The binder covered a largely helical surface on an HDIG domain-containing metalloprotein from Eubacteriales, where aromatic and aliphatic side chains lay among several lysines. It was an 82-residue minibinder that met this surface with its first two helices and adjoining loops.

Target sequence: MTVEKKLFHVIDDHLLHEKHPSAYLNEISVLPKFEKYPFNMLLDLKKTEQDPFHHPEGDVWNHTMLVIDEAAKRKMESVNPKVFMWAALLHDIGKPAATKLRRGK

Starting binder: QRRRRERERRRLERRIARERARFLEALMEISEGDEEIVMAVFEAFENAGFSPEILRMIVDELPPSLQPYVRRVLEEYLRRRQ

A model of the two together, with the target as the first chain:
């Protein structure tokens, strides 16, 4: 099993079973193995600005970390906790590209 | 002039769809094609503001061998979310 597949499964396990999955995500986000594609697309969230008035947490990564911890409180109420938690982790992955599409007015 | 701007927008849309297709393809590889992961990606992309038209463009930018499977999952996702 490749390093990327092993990392995927550990993330999946933490999302599914941890009360605060953000703790693990923050720890691995600084490791070289997390800088590899496709995980590096999650790291790009650290570079994405938010409106500090409406998002005092600063960047999209920190917002995503709050979202997954809130989702973790409710995941066992979901019909499919795995889909629920992964959608929460990935919810802003498209945000920079969607902004570019709207800019062309 | 109008046709030129429309082609430029379509090129941007295709480039973005291609980037998202590469992300989806990579996540499918590390999850070994897990249907639940594919659905979660589409839910995340739709929540980020991508229309169903763009989601279908994302499928069109995948390798042809993956397109039938992923298109089925996308259309099932779109049906269920109603």
């Amino acid at each position: 099993m490749t390093v990327e597949k092993k990392l995927f499964h550990v993330i999946d396990d933490h999302l599914l079973h941890e009360k605060h999955p953000s703790a693990y995500l923050n720890e691995i986000s600084v490791l070289p193995k997390f800088e590899k594609y496709p995980f590096n697309m999650l790291l790009d969230l650290k570079k994405t600005e938010q409106d500090p008035f409406h998002h005092p947490e600063g960047d999209v990564w920190n917002h995503t970390m709050l979202v997954i911890d809130e989702a973790a409180k409710r995941k066992m109420e979901s019909v499919n906790p795995k889909v629920f938690m992964w959608a929460a982790l990935l919810h802003d992955i498209g945000k920079p590209a969607a902004t570019k599409l709207r800019r062309g007015k | 002039q109008r046709r030129r701007r429309e082609r430029e927008r379509r090129r941007l849309e295709r480039r973005i769809a291609r980037e998202r297709a590469r992300f989806l393809e990579a996540l499918m590889e590390i999850s070994e094609g897990d249907e639940e992961i594919v659905m979660a990606v589409f839910e995340a992309f739709e929540n980020a503001g991508f229309s169903p038209e763009i989601l279908r463009m994302i499928v069109d930018e995948l390798p042809p061998s993956l397109q039938p499977y992923v298109r089925r999952v996308l259309e099932e996702y779109l049906r269920r979310r109603q």

All structures and binding effects described here were computed, and none was measured. Each step made several changes to the parent, meaning the best binder up to that point.

## Step 1: E19Q+I37Q+A48S

In the binder's second helix, I37 lay against target F8, K82 and W86, and A48 against target G94. E19, in the first helix, had no steady partner. The prediction for E19Q+I37Q+A48S was that binding went sharply down.

The variant could not be placed reliably on the target and was dropped. Putting a polar amide against two aromatic rings was a plausible cause, though it was not tested alone.

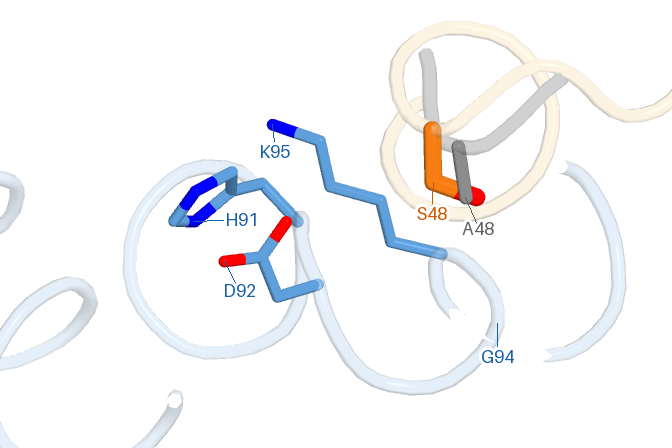
A48S near target H91, D92, G94 and K95, with the old side chain gray, the new one orange and target residues blue. The close-ups each come from a single predicted structure, whose polar contacts are dashed; some don't hold up in repeat predictions, and the text doesn't count them.

## Step 2: E29N+E32Q+I37V

Binder E29 grazed target K5, loop residue E32 formed a salt bridge with that lysine, and I37 touched target F8, K82 and W86. With E29N+E32Q+I37V, the complex was expected to be less stable.

N29 and Q32 only brushed K5, while V37 kept F8 alone. Both the neutralized charges and the shorter side chain may have contributed. The parent stayed.

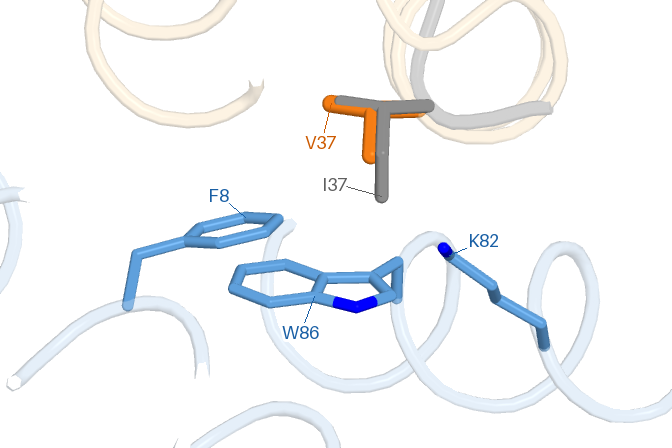
I37V beside target F8, K82 and W86.

## Step 3: R20A+F23P+E36I

Binder R20 hydrogen-bonded to the backbone of target I93. F23 nestled among target P38, M41, L90 and I93, its backbone bonding to Y37. E36 hydrogen-bonded to target N80 and touched V83. Following R20A+F23P+E36I, the modelled complex showed impaired binding.

Those hydrogen bonds disappeared, and P23 retained only M41 and I93. Proline removed a broad aromatic surface and probably strained the first helix. A new salt bridge from binder E19 to target K100 did not rescue the variant.

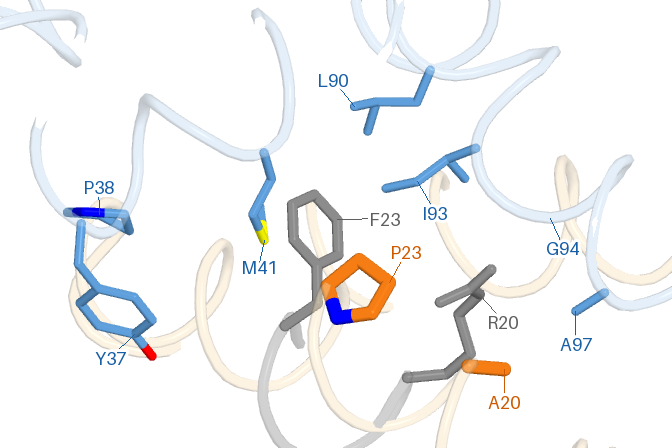
F23P+R20A with target Y37, P38, M41, L90 and I93.

## Step 4: L12M+E13N+E19Q+D34S

Binder L12 rested on target L101, E13 skimmed it, E19 had no regular partner, and D34 paired with target K82. Introduced into this binder, L12M+E13N+E19Q+D34S was predicted to be roughly neutral for binding.

M12 and N13 left L101, and S34 gave up the salt bridge. However, Q19 reached target L45 and binder E36 took over the pairing with K82, so gains may have offset losses. The parent was retained.

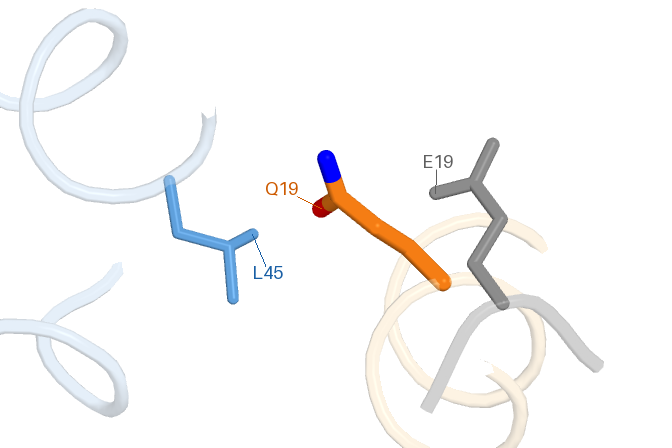
E19Q beside target L45.

## Step 5: I30V+D34P+A40S

Late in the first helix, binder I30 sat among target E4, K5, F8, P38 and F39. D34 bridged to target K82, and A40 faced target V83, W86 and A87. Once I30V+D34P+A40S was made, the binder was predicted to grip more loosely than its parent.

V30 no longer reached F39, and P34 made no lasting contact. S40 gained a hydrogen bond to the V83 backbone, apparently too little to repay the lost packing and charge pairing.

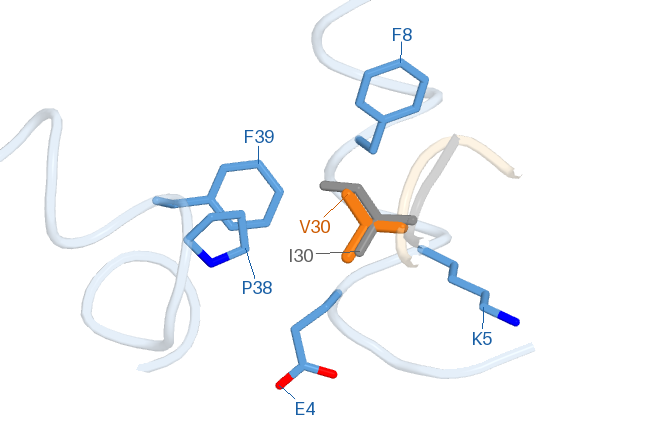
I30V among target E4, K5, F8, P38 and F39.

## Step 6: E19L+I37V+A40L

Binder I37 and A40, a helical turn apart, both touched target W86, while E19 had no settled contact. For E19L+I37V+A40L, the computed verdict was that binding fell steeply.

No dependable bound arrangement emerged. Leucine may have crowded the close approach that alanine allowed, while valine trimmed the packing next door.

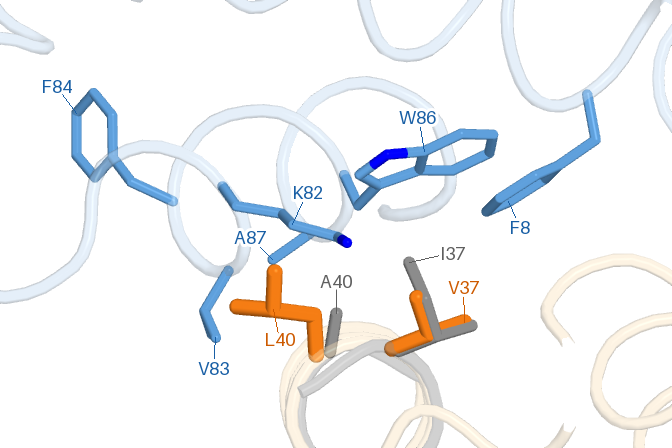
A40L+I37V overlaid on the parent's pose, near target F8, K82, V83, W86 and A87.

## Step 7: I30D+D34W+E43Y

Binder I30 occupied the pocket by target F8 and F39, D34 paired with target K82, and E43 leaned on target A87. On acquiring I30D+D34W+E43Y, the binder was expected to form a far less stable complex.

Its position on the target was uncertain. Burying a carboxylate among nonpolar groups is costly, which made D30 a suspect, and tryptophan could not replace a salt bridge.

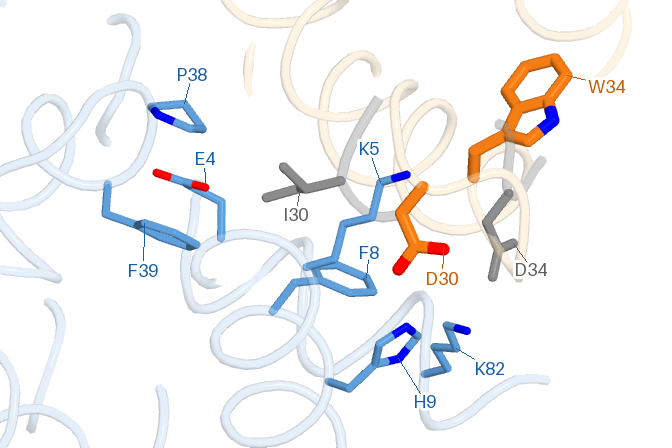
I30D+D34W overlaid on the parent's pose, near target K5, F8, F39 and K82.

## Step 8: S31I+E32H+E43K+F45L

Binder S31 touched target F8 and E32 paired with target K5, while E43 and F45 in the second helix met target A87 and I93, respectively. Following S31I+E32H+E43K+F45L, predicted binding was severely impaired.

There was no trustworthy structure to inspect. Extra bulk beside F8, or a more positive binder facing the target's lysines, could have been responsible.

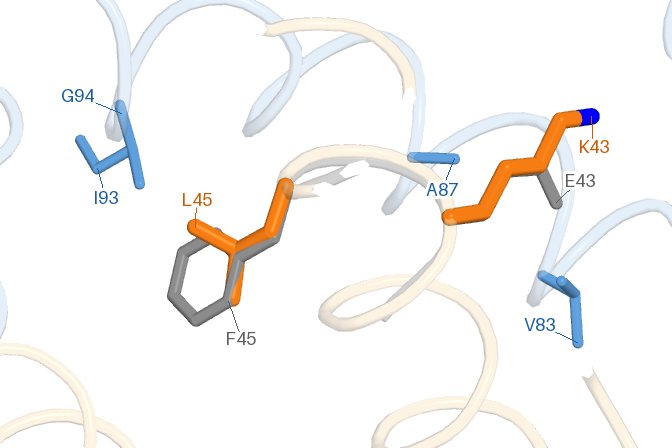
F45L+E43K overlaid on the parent's pose, near target V83, A87, I93 and G94.

## Step 9: R15E+I30L+S31F+F50I

Binder I30 and S31 shared target F8, loop residue F50 lay on target G94, and R15 had no stable contact. In this binder, R15E+I30L+S31F+F50I was a major setback for computed binding.

The variant found no convincing placement. Swapping a small serine for phenylalanine may have obstructed the approach to F8, but the four effects could not be separated.

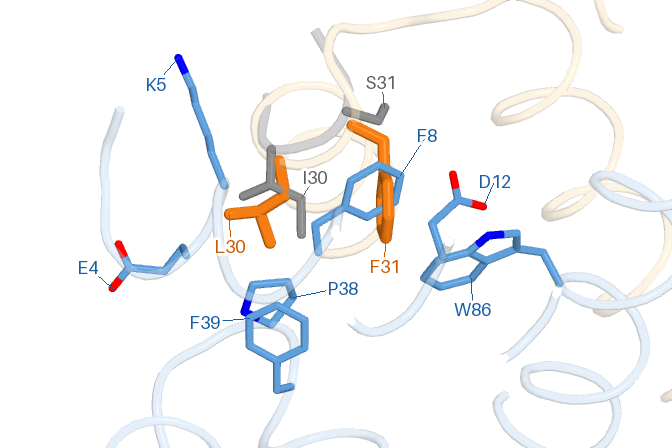
I30L+S31F overlaid on the parent's pose, near target F8, D12, F39 and W86.

## Step 10: E32R+E43F+F50L

Binder E32, E43 and F50 contacted target K5, A87 and G94, respectively. With E32R+E43F+F50L in place, the modelled grip was much looser than the parent's.

New contacts could not be assigned reliably. Arginine likely turned attraction to K5 into repulsion, and a ring at position 43 may have fitted poorly. The starting design remained the parent.

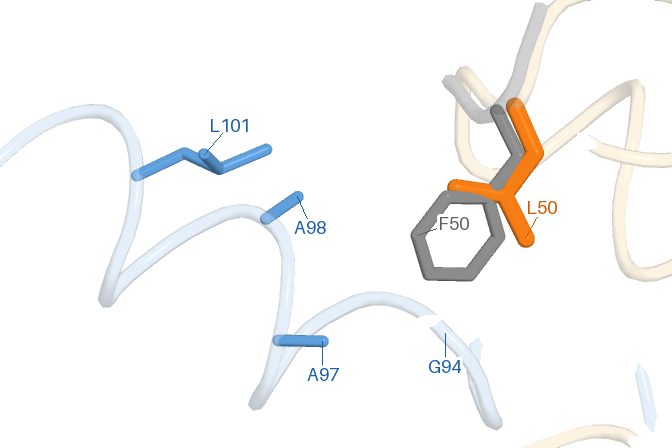
F50L near target G94, A97, A98 and L101.

## Step 11: L12I+I30L+E36D

Binder L12 touched target L101, I30 filled the pocket by target F8, and E36 hydrogen-bonded to target N80. The prediction for L12I+I30L+E36D was that binding went strongly up.

L30 kept all of isoleucine's partners, D36 held the N80 bond while lying against target K82 and V83, and binder E29 gained a salt bridge to target K5. I12 only grazed L101, and binder F45 and F50 lost contacts with target I93 and G94. Leucine's different branching and the shorter acid may have seated the helices better, though neither was isolated. The result also suggested that I30L alone had not caused the loss in step 9. This variant became the parent.

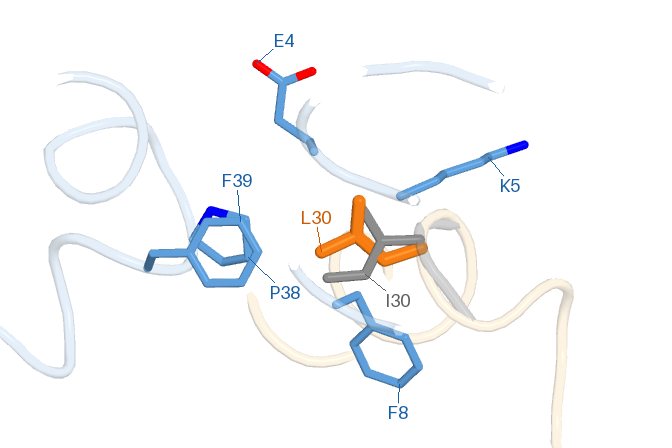
I30L among target E4, K5, F8, P38 and F39.

## Step 12: I16F+E19Y+G49D

Binder I16 lay against target A97 and L101. E19 lightly touched target Y37, as loop residue G49 did target A98 and R102. With I16F+E19Y+G49D, the complex was predicted to be less stable.

F16 met target A97 and K100, Y19 reached target M41, and the D49 backbone hydrogen-bonded to R102. The bridge from binder E29 to target K5 vanished, but otherwise the contacts did little to explain the decline.

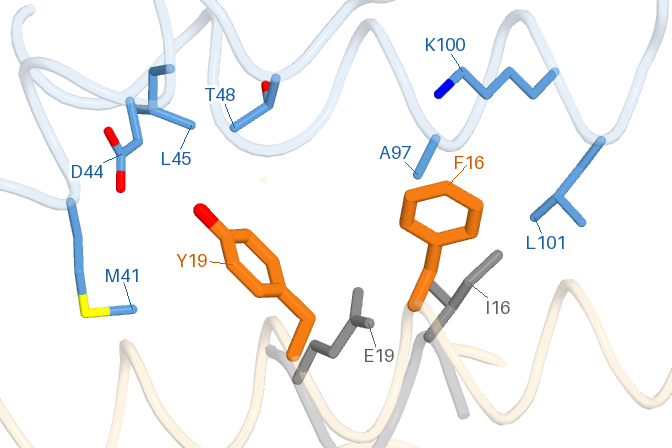
I16F+E19Y near target M41, A97, K100 and L101.

## Step 13: E13A+L27M+E46D+F50L

In the parent, E13 touched target L101, L27 only skimmed target F8, P38 and L90, and F50 covered target A97, A98 and L101. E46 had no steady partner. Following E13A+L27M+E46D+F50L, the modelled complex showed improved binding.

M27 settled against target F8 and W86, L50 shifted to target P96, and A13 scarcely reached L101. Flexible methionine suits aromatic surfaces and may have filled space that leucine left open, although its share was unknown. All four changes were carried forward.

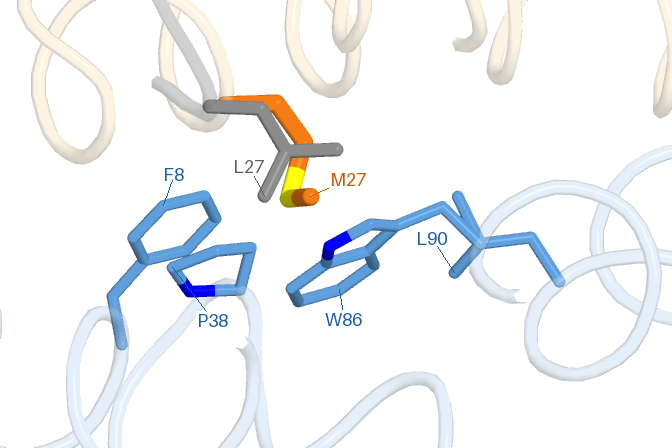
L27M beside target F8, P38, W86 and L90.

## Step 14: R22H+L30F+I37M+L50M

Binder R22 rested on target Y37, L30 in the target's F8 pocket, I37 on target F8, K82 and W86, and L50 on target P96. Introduced together, R22H+L30F+I37M+L50M was a large setback for predicted binding.

H22 made a backbone hydrogen bond to Y37, but F30 lost target F39, M37 lost K82, and M50 made only glancing contacts. Binder E29 also lost its salt bridge. The ring at position 30 was perhaps too bulky to sit as leucine had.

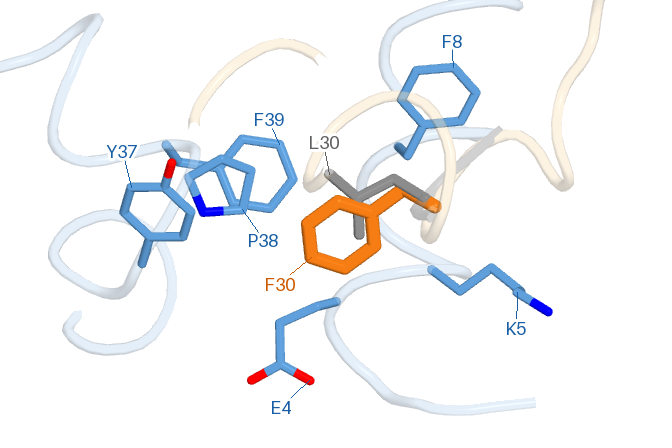
L30F among target E4, K5, F8, Y37, P38 and F39.

## Step 15: L30Q+S31Y+D34Q

Binder L30 and S31 both lay against target F8, and D34 paired with target K82. Once L30Q+S31Y+D34Q was made, the binder was expected to hold on far more loosely than its parent.

No reliable complex was obtained. A polar group in the pocket, a large ring beside it and a missing charge were each plausible causes.

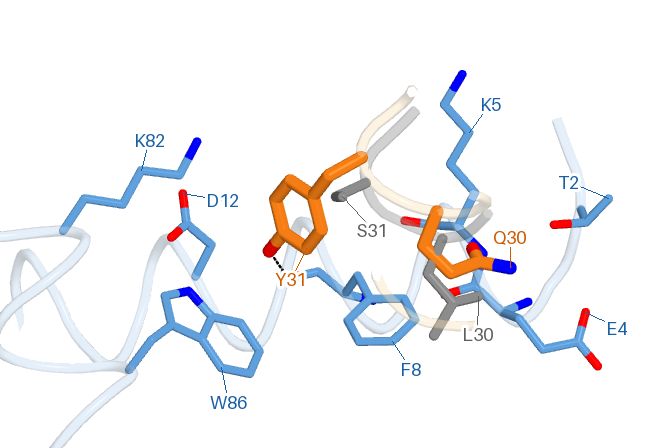
L30Q+S31Y near target E4, K5, F8, D12 and W86.

## Step 16: R9Y+I16A+R20L

Along the binder's first helix, R9 brushed target L101, I16 no longer had a steady contact, and R20 lay on target G94. For R9Y+I16A+R20L, the computed verdict was that binding rose.

Y9 spread over target L101, G104 and K105, while A16 and L20 touched the target only lightly. Binder F45 regained target I93, and L50 met target A97 and A98. The tyrosine ring may have extended the interface while the smaller side chains let neighbours settle. This variant became the parent.

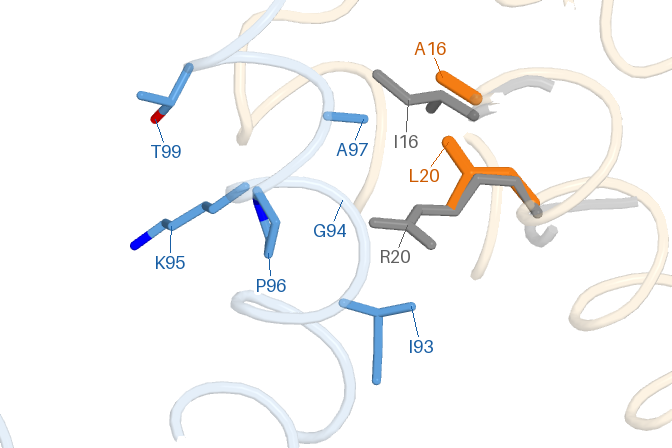
R20L+I16A near target I93, G94, P96 and A97.

## Step 17: E19D+L30F+S31G+L50F

Binder E19 grazed target Y37, L30 and S31 met target F8, and L50 touched target A97 and A98. On acquiring E19D+L30F+S31G+L50F, the binder was predicted to form a much less stable complex.

F50 broadened its contacts, but D19 had no steady ones, G31 hardly reached F8, and F30 again missed target F39. Binder F23 lost target P38 and its bond to Y37. The ring at position 30 may have displaced the first helix, with glycine weakening its end.

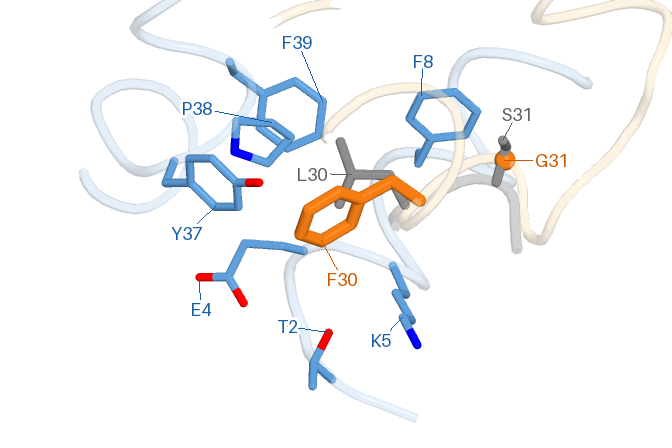
L30F+S31G near target K5, F8, Y37, P38 and F39.

## Step 18: Y9L+A26Q+A40L+A48T

Binder Y9 covered target L101, G104 and K105. Among the binder's alanines, A26 faced target Y37 and P38, A40 faced V83 and W86, and A48 faced G94 and K95. Following Y9L+A26Q+A40L+A48T, modelled binding was greatly impaired.

Q26 kept its partners, L40 added target A87 and L90, and T48 added target D92. Yet L9 merely brushed G104, binder F23 and E29 lost their hydrogen bond and salt bridge, and L30 lost target F39. The larger side chains may have propped the surfaces apart, gaining local contacts at the expense of others.

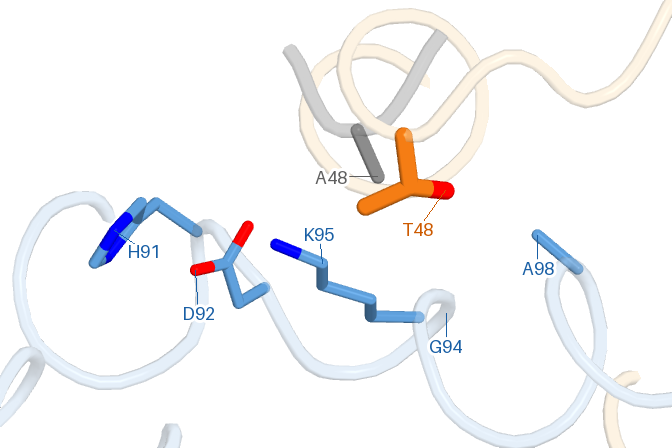
A48T near target H91, D92, G94, K95 and A98.

## The resulting design and the target's preferences

The best design came from step 16 and was predicted to bind far better than the start. It carried R9Y+L12I+E13A+I16A+R20L+L27M+I30L+E36D+E46D+F50L.

Final binder: QRRRREREYRRIARRAARELARFLEAMMELSEGDEDIVMAVFEAFDNAGLSPEILRMIVDELPPSLQPYVRRVLEEYLRRRQ

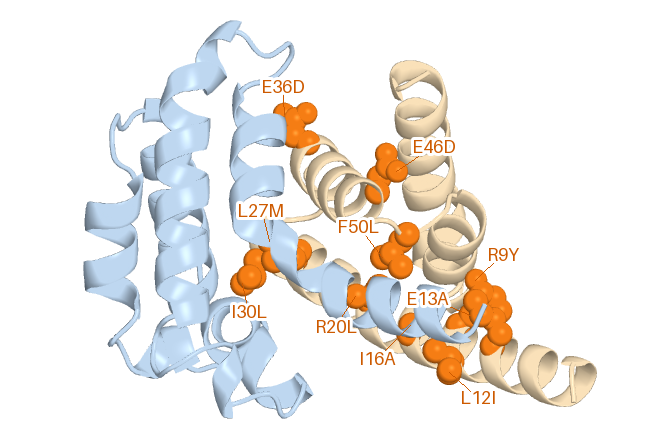
The whole final complex, with the target pale blue, the binder pale orange and side chains that differ from the start as orange spheres.

The predictions favored a closely fitted hydrophobic core: binder F23 against target P38, M41, L90 and I93, L30 against target F8 and F39, and M27 and I37 against target W86. Farther along, they favored aromatic Y9 near target L101 and aliphatic L50 on target A97 and A98. Acids suited the rim, where binder E29 and E32 paired with target K5, D34 paired with target K82, and D36 hydrogen-bonded to target N80. Small residues were preferred at binder positions 26, 31, 40 and 48.

Predicted binding fell in variants with a polar, shorter or aromatic residue at binder position 30, proline at 23, leucine at 40, or any replacement tried for S31, E32, I37 or E43. Because changes always came in groups, these warnings were inferences, but together they argued for preserving the core's fit and the rim's charge pairs, and against adding bulk where the helices already lay close.